Interviewer: How does a binder grip a surface made largely of loops, where charged side chains lie among hydrophobic patches and exposed backbone? That is the problem on the tRNA-binding domain of the phenylalanine–tRNA ligase beta subunit from Streptococcus pyogenes serotype M3.

The target is: AEGLSKLVVGHVLSCEDVPETHLHLCQVDTGDETPRQIVCGAPNVKAGIKVIVAVPGARIADNYKIKKGKIRGMESLGMICSLQELGLSDSIIPKEFSDGIQILPDEAVPGDAIF

The starting nanobody is: AVQLQASGGGFVQPGGSLRLSCAASGFTFSIRMMGWFRQAPGKEREFVSAITWSGGRTYYADSVKGRFTISRDNSKNTVYLQMNSLRAEDTATYYCAALGWSSVDSAEGVDYWGQGTQVTVSS

Here is the predicted structure of the unmutated complex.
């Protein structure tokens, strides 16, 4: 997975719906001292899951750089990733995950590097 | 360089129909969510519709549900917006956008913007 950088395991600690949007406001443990707030609109995001997080400065498919920013006035300190957005769409992907974010095994350790 | 070239706008009477197209280049189209936003004079750019890379999920602003249909053709790197039952309130510049799960229905999180195409609905 050349060209991908700064991807880490995250543990979604909380996941609140944002009224009148398709977005969720998540607090995600990425192995740092405090959780990262991350905005995510994926239909399968929920508290308790392990995910792939691209932190600010990360590079994903097409060398696109992830930046911190605000989404509807809420600070977002990273991106919770799908395999498609990482450019891994040709991997064996179960159909139920083809349009959502990638969920990792429960034993994945927050903060561990991915790729 | 990323380009999103929207077309298909024009003048139409209320109740009419238009079909917008947006041709994309400079990025891997088949792995990106695509969407449409619009901006009327004096207003903020607002979400209209979005579609996942496979086409398996679509999203619509409440104001356009049942009247607008988003679709995509990955073999042509093109996203479409079929607009039926048009109203004066639909008058705006319509912008094609490349986006993802971080932003879905929010303009602030759009990765790439097109130049837009004007839709004017007037009697």
């Amino acid at each position: 997975a050349e060209g991908l950088s700064k991807l880490v395991v995250g543990h979604v600690l909380s996941c609140e719906d944002v009224p009148e949007t398709h977005l969720h406001l998540c607090q995600v443990d990425t192995g740092d001292e405090t959780p990262r707030q991350i905005v995510c609109g994926a239909p399968n995001v929920k508290a308790g899951i392990k995910v792939i997080v691209a932190v600010p400065g990360a590079r994903i498919a097409d060398n696109y750089k992830i930046k911190k920013g605000k989404i509807r006035g809420m600070e977002s300190l990273g991106m919770i990733c799908s395999l498609q957005e990482l450019g891994l769409s040709d991997s064996i992907i179960p159909k139920e995950f083809s349009d959502g974010i990638q969920i990792l095994p429960d034993e994945a350790v927050p903060g561990d590097a991915i790729f | 360089a990323v380009q999103l070239q929207a077309s298909g706008g024009g003048f139409v009477q209320p109740g009419g129909s238009l079909r917008l197209s947006c041709a994309a280049s400079g990025f891997t189209f088949s792995i990106r969510m695509m969407g449409w936003f619009r901006q009327a004079p004096g207003k903020e750019r607002e979400f209209v519709s979005a579609i996942t890379w496979s086409g398996g999920r679509t999203y619509y602003a409440d104001s356009v549900k049942g009247r607008f249909t988003i679709s995509r053709d990955n073999s042509k790197n093109t996203v479409y917006l079929q607009m039926n039952s048009l109203r004066a309130e639909d008058t705006a510049t319509y912008y094609c956008a490349a986006l993802g799960w971080s932003s879905v229905d929010s303009a602030e999180g759009v990765d790439y913007w097109g130049q837009g195409t004007q839709v004017t609905v007037s009697s």

Designer: Every structure and outcome here is computed, with no laboratory measurement behind it. Numbering runs sequentially along each chain, not by an antibody scheme. Each design modifies the template, the best nanobody so far.

Interviewer: With threonine 52 to glutamate and tyrosine 59 to glycine, is the binder stronger or weaker?

Designer: Much weaker, by prediction. In the template's CDR2, Thr52 hydrogen-bonds to target Asp99 and Tyr59 rests against target His22. No reliable pose emerges. Repulsion from Asp99, loss of the aromatic ring, or both could be responsible.

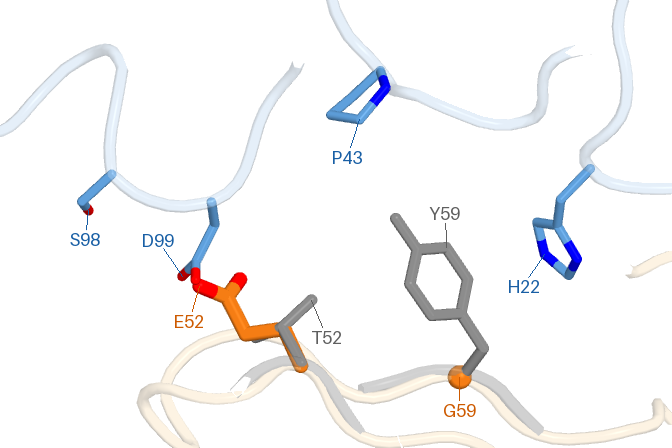
Threonine 52 to glutamate and tyrosine 59 to glycine, overlaid on the template pose, with old side chains gray, new ones orange, and target His22 and Asp99 blue. Dashes in these pictures mark polar contacts in a single prediction; the text counts only contacts that most of the models share.

Interviewer: Do threonine 52 to histidine and serine 103 to glutamate affect binding?

Designer: They seem to: predicted binding drops sharply, leaving the pose uncertain. Histidine may not reproduce the hydrogen bond to target Asp99, while glutamate puts a charge where CDR3's Ser103 grazes hydrophobic target Leu23.

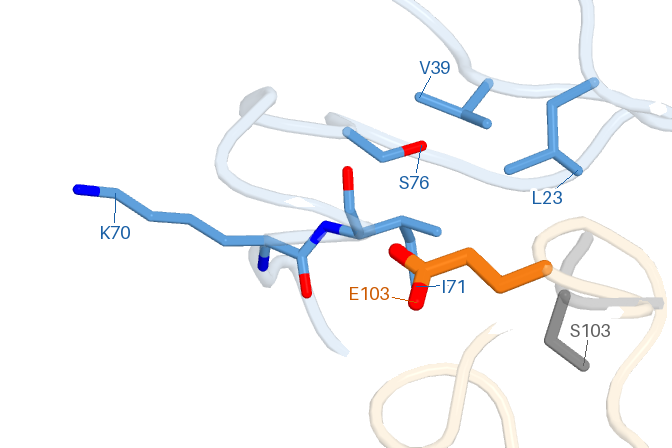
Serine 103 to glutamate, overlaid on the template pose near target Leu23, Val39 and Ile71.

Interviewer: Is the complex favoured or disfavoured by tryptophan 101 to valine with aspartate 105 to tryptophan?

Designer: Strongly disfavoured in the model, with no dependable pose. In CDR3, Trp101 lies against target Gly41, Ala42, Pro43, Asp99 and Gly100, while Asp105 hydrogen-bonds to target His22 and forms a salt bridge with target Arg72. Losing either the broad ring or the charge could matter.

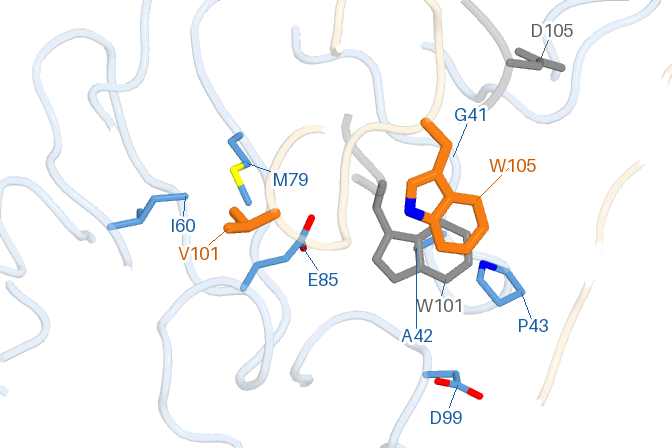
Tryptophan 101 to valine and aspartate 105 to tryptophan, overlaid on the template pose with target Gly41, Pro43 and Asp99.

Interviewer: Would serine 106 to arginine give a stronger or weaker binder?

Designer: A far weaker one is predicted. Ser106 in CDR3 hydrogen-bonds to target Arg72. The new pose is unclear, but a long positive side chain would plausibly crowd and repel that partner.

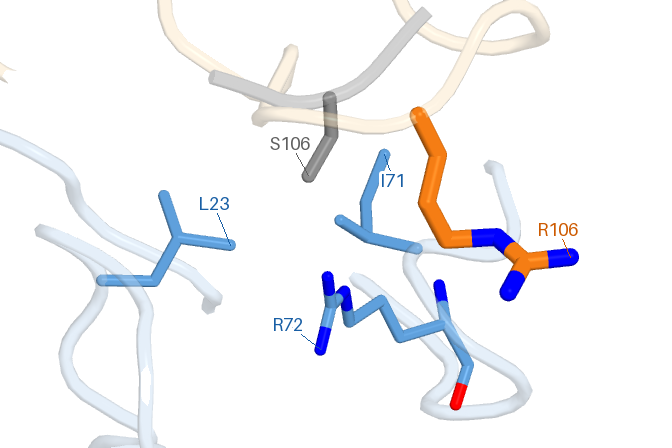
Serine 106 to arginine, with target Leu23, Ile71 and Arg72.

Interviewer: Tell me whether phenylalanine 27 to tyrosine with threonine 52 to tyrosine affects binding.

Designer: Modelled binding weakens greatly, and the nanobody has no convincing placement. Phe27 in CDR1 only brushes target Asp62, so I suspect the bulky ring replacing Thr52 beside target Asp99, although neither substitution is isolated.

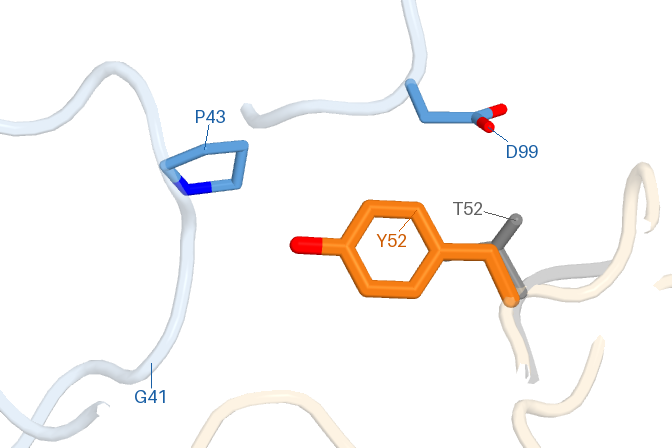
Threonine 52 to tyrosine, with target Gly41, Pro43 and Asp99.

Interviewer: Does aspartate 105 to glutamate favour or disfavour the complex?

Designer: Neither; the prediction is comparable, and the template stays. The longer acid keeps the hydrogen bonds to target His22 but loses its links to target Arg72, and binder Val104 leaves target Gly41. That salt bridge therefore looks dispensable.

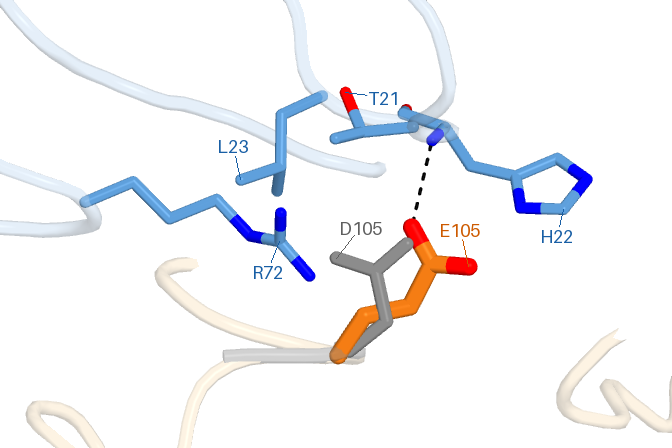
Aspartate 105 to glutamate, with target Thr21, His22 and Arg72.

Interviewer: Stronger or weaker with glutamate 108 to asparagine?

Designer: Predicted to be much weaker, with an unresolved pose. Glu108 in CDR3 leans on target Ile71. Asparagine is shorter and neutral, so reach or charge may be missing.

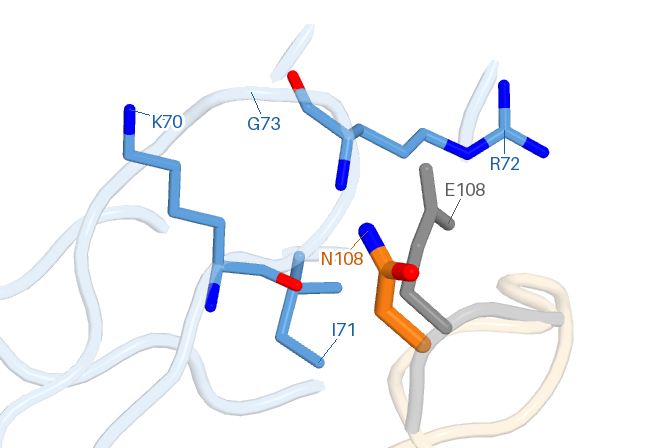
Glutamate 108 to asparagine, overlaid on the template pose near target Lys70, Ile71 and Arg72.

Interviewer: Does glutamate 108 to methionine alter binding?

Designer: Computed binding falls steeply, again without a trustworthy pose. Methionine has the length and hydrophobicity to meet target Ile71, so the two results suggest that negative charge matters near target Lys70 and Arg72.

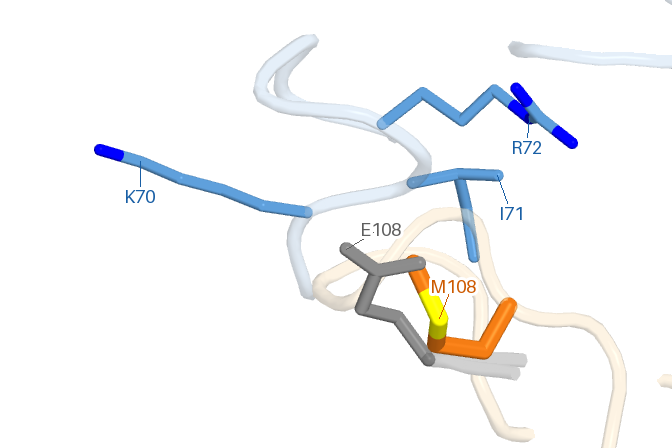
Glutamate 108 to methionine, overlaid on the template pose near target Lys70, Ile71 and Arg72.

Interviewer: Do arginine 57 to serine and serine 102 to aspartate favour or disfavour the complex?

Designer: They heavily disfavour it in the prediction, and the placement is uncertain. Arg57 in CDR2 lies against target Pro43 and Asp99, which serine may not reach. Ser102 in CDR3 skims target Leu23, Val39, Ile71 and Met79, probably poor company for a charge.

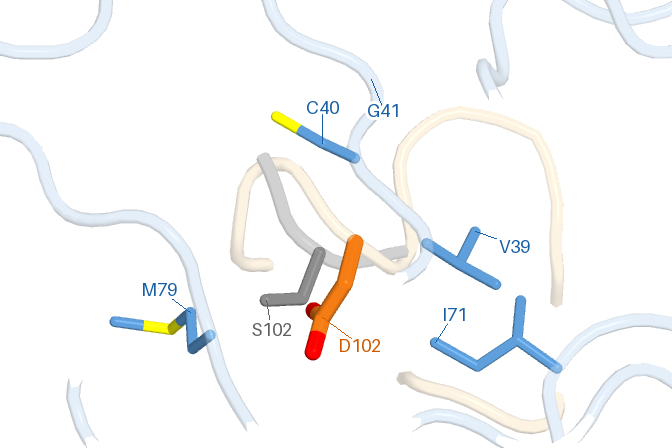
Serine 102 to aspartate, with target Val39, Ile71 and Met79.

Interviewer: Would serine 54 to glutamate with aspartate 105 to glutamate be stronger or weaker?

Designer: Far weaker as modelled, with no clear pose. Glu105 is tolerated alone, which points to position 54 in CDR2. There, a hydrogen bond to target Asp99 presumably gives way to repulsion between acids.

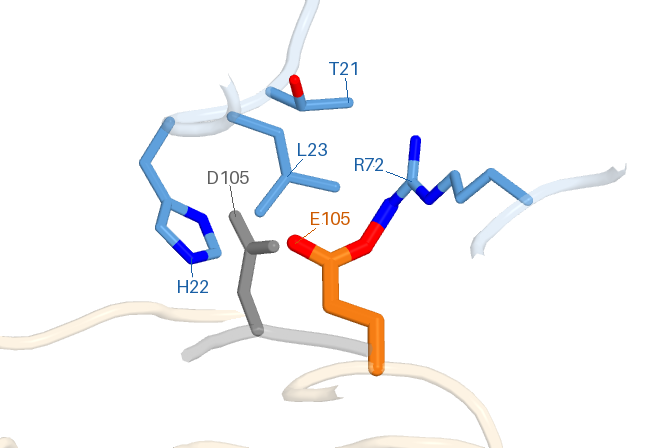
Aspartate 105 to glutamate, with target His22, Leu23 and Arg72.

Interviewer: Tell me whether serine 103 to glycine and aspartate 105 to serine change binding.

Designer: Predicted binding weakens severely, and the new contacts are unknown. Glycine may loosen CDR3, while serine lacks the carboxylate that either acid at 105 offers target His22.

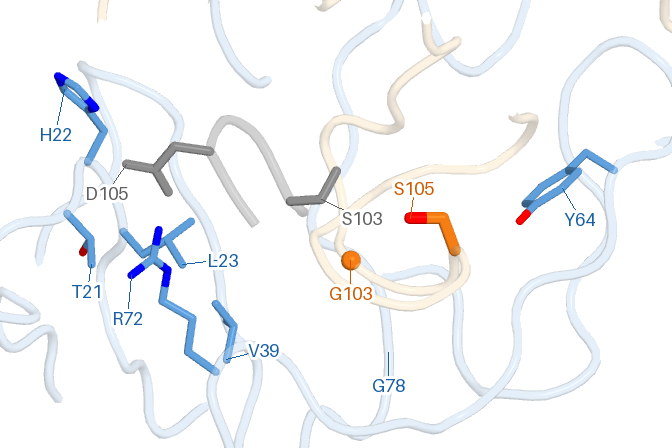
Serine 103 to glycine and aspartate 105 to serine, overlaid on the template pose near target His22, Leu23 and Arg72.

Interviewer: Is the complex favoured or disfavoured by phenylalanine 27 to tyrosine with aspartate 111 to glutamine?

Designer: Favoured in the model, so this becomes the template. Tyr27 still only brushes target Asp62. Gln111 in CDR3 stays against target Tyr64 but loses the hydrogen bond.

Elsewhere, binder Arg32 gains a salt bridge to target Asp62 and a hydrogen bond to target Ala61's backbone. Binder Trp101 gains target Ile101 but loses its bond to target Asp99's backbone, and binder Trp53 leaves target Glu85. The benefit may be indirect, and neither substitution can take sole credit.

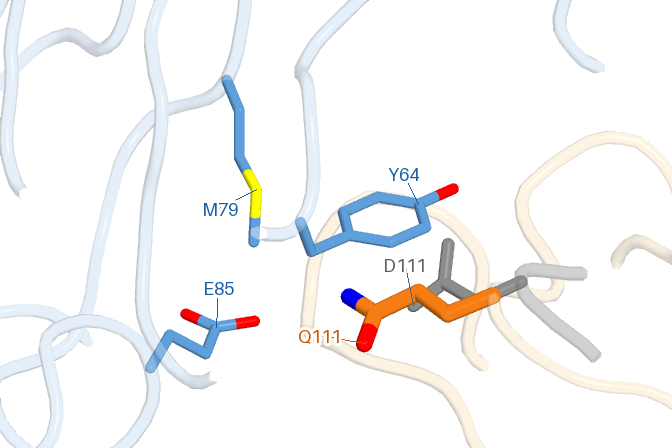
Aspartate 111 to glutamine, with target Tyr64, Met79 and Glu85.

Interviewer: Stronger or weaker with isoleucine 31 to tyrosine and tryptophan 101 to aspartate?

Designer: Much weaker, the prediction says. In CDR1, Tyr31 keeps the contact with target Gln84 and adds target Ala61 and Gly87. But Asp101 loses tryptophan's broad packing and its backbone bond to target Gly41, and sits near negatively charged target Glu85. That is the likelier cause.

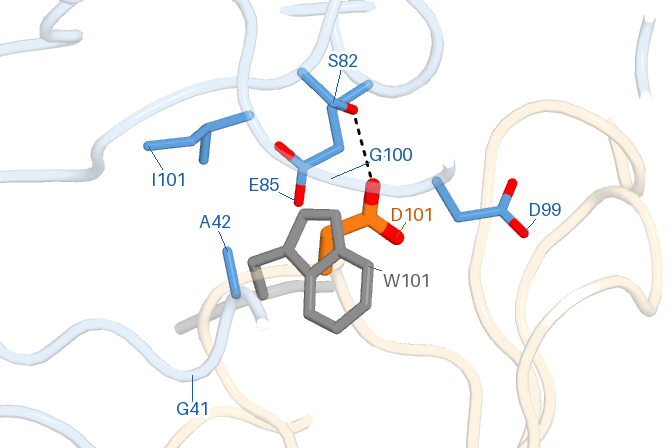
Tryptophan 101 to aspartate, with target Gly41, Glu85 and Asp99.

Interviewer: Do isoleucine 31 to alanine and glycine 100 to serine affect binding?

Designer: They seem to: predicted binding improves, and both enter the template. Ala31 only grazes target Gln84, where isoleucine fits closely. In CDR3, Gly100 hardly reaches target Glu85, whereas Ser100 settles against target Met79. Binder Trp53 loses its packing against target Ser98. The new contact may help, but the effects cannot be separated.

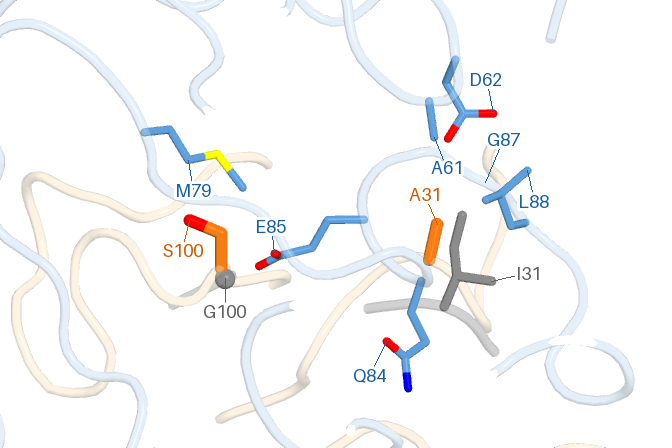
Isoleucine 31 to alanine and glycine 100 to serine, with target Met79, Gln84 and Glu85.

Interviewer: Does tryptophan 53 to serine favour or disfavour the complex?

Designer: It favours the modelled complex and joins the template. This CDR2 tryptophan touches target Ser82, Gln84 and Glu85; serine keeps only Gln84. The contacts do not explain the gain, though a small polar residue may suit this polar patch.

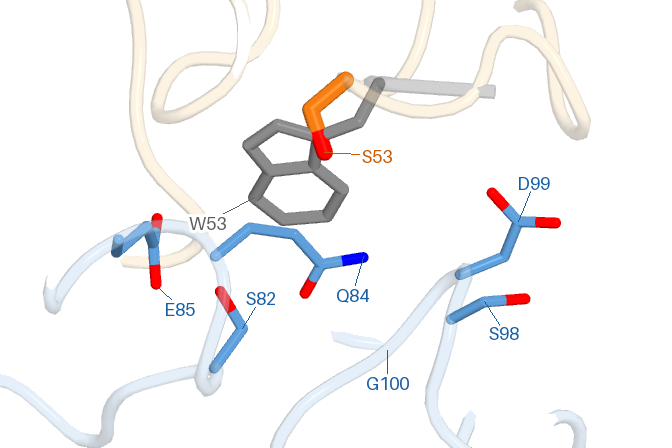
Tryptophan 53 to serine, with target Ser82, Gln84 and Glu85.

Interviewer: With tryptophan 101 to valine and serine 103 to asparagine, is the binder stronger or weaker?

Designer: Far weaker by prediction. Val101 still touches target Ala42 and Gly100 but loses the ring's other packing, and the backbone bond to target Gly41 passes to binder Ser102. Asn103 loosens serine's contact with target Ile71, and binder Glu108 loses a hydrogen bond to target Arg72's backbone. CDR3 appears to shift unfavourably, through either substitution or both.

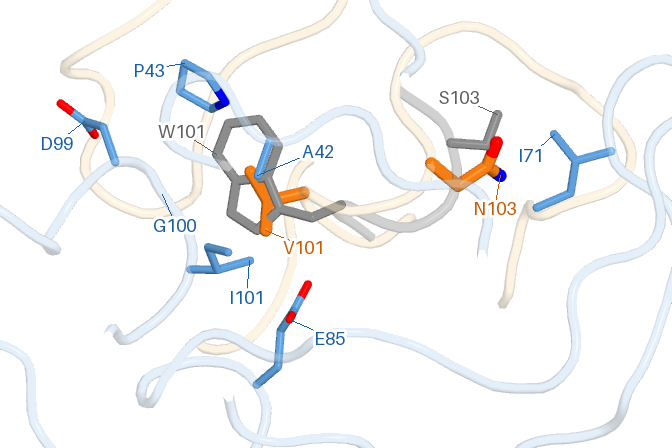
Tryptophan 101 to valine and serine 103 to asparagine, with target Ala42, Ile71 and Gly100.

Interviewer: Which design is best overall?

Designer: The one carrying Tyr27, Ala31, Ser53, Ser100 and Gln111. It is predicted to bind far better than the start, with a confidently modelled interface.

Its sequence is: AVQLQASGGGFVQPGGSLRLSCAASGYTFSARMMGWFRQAPGKEREFVSAITSSGGRTYYADSVKGRFTISRDNSKNTVYLQMNSLRAEDTATYYCAALSWSSVDSAEGVQYWGQGTQVTVSS

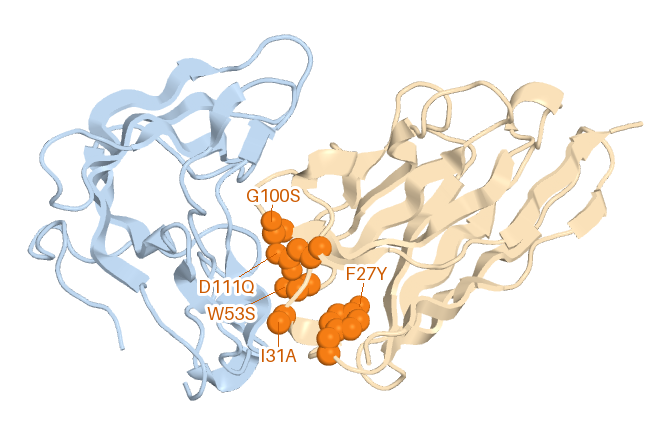
The final complex, with the target pale blue, the binder pale orange, and substituted side chains as orange spheres.

Interviewer: What does this target want from a binder?

Designer: The predictions favour a large aromatic at 101 against the target's Gly41 to Pro43 stretch, and small hydroxyl side chains at 52 and 54 for target Asp99, although these positions only change in paired substitutions. They favour an acid at 105 for target His22, and Ser106 and Glu108 beside target Ile71 and Arg72. Binder Arg32 pairs with target Asp62, and small residues suit 53 and, jointly, 31 and 100.

They argue against acids facing target Asp99 or Glu85, a positive charge beside target Arg72, bulk at 52, a neutral residue at 108, and shrinking Trp101.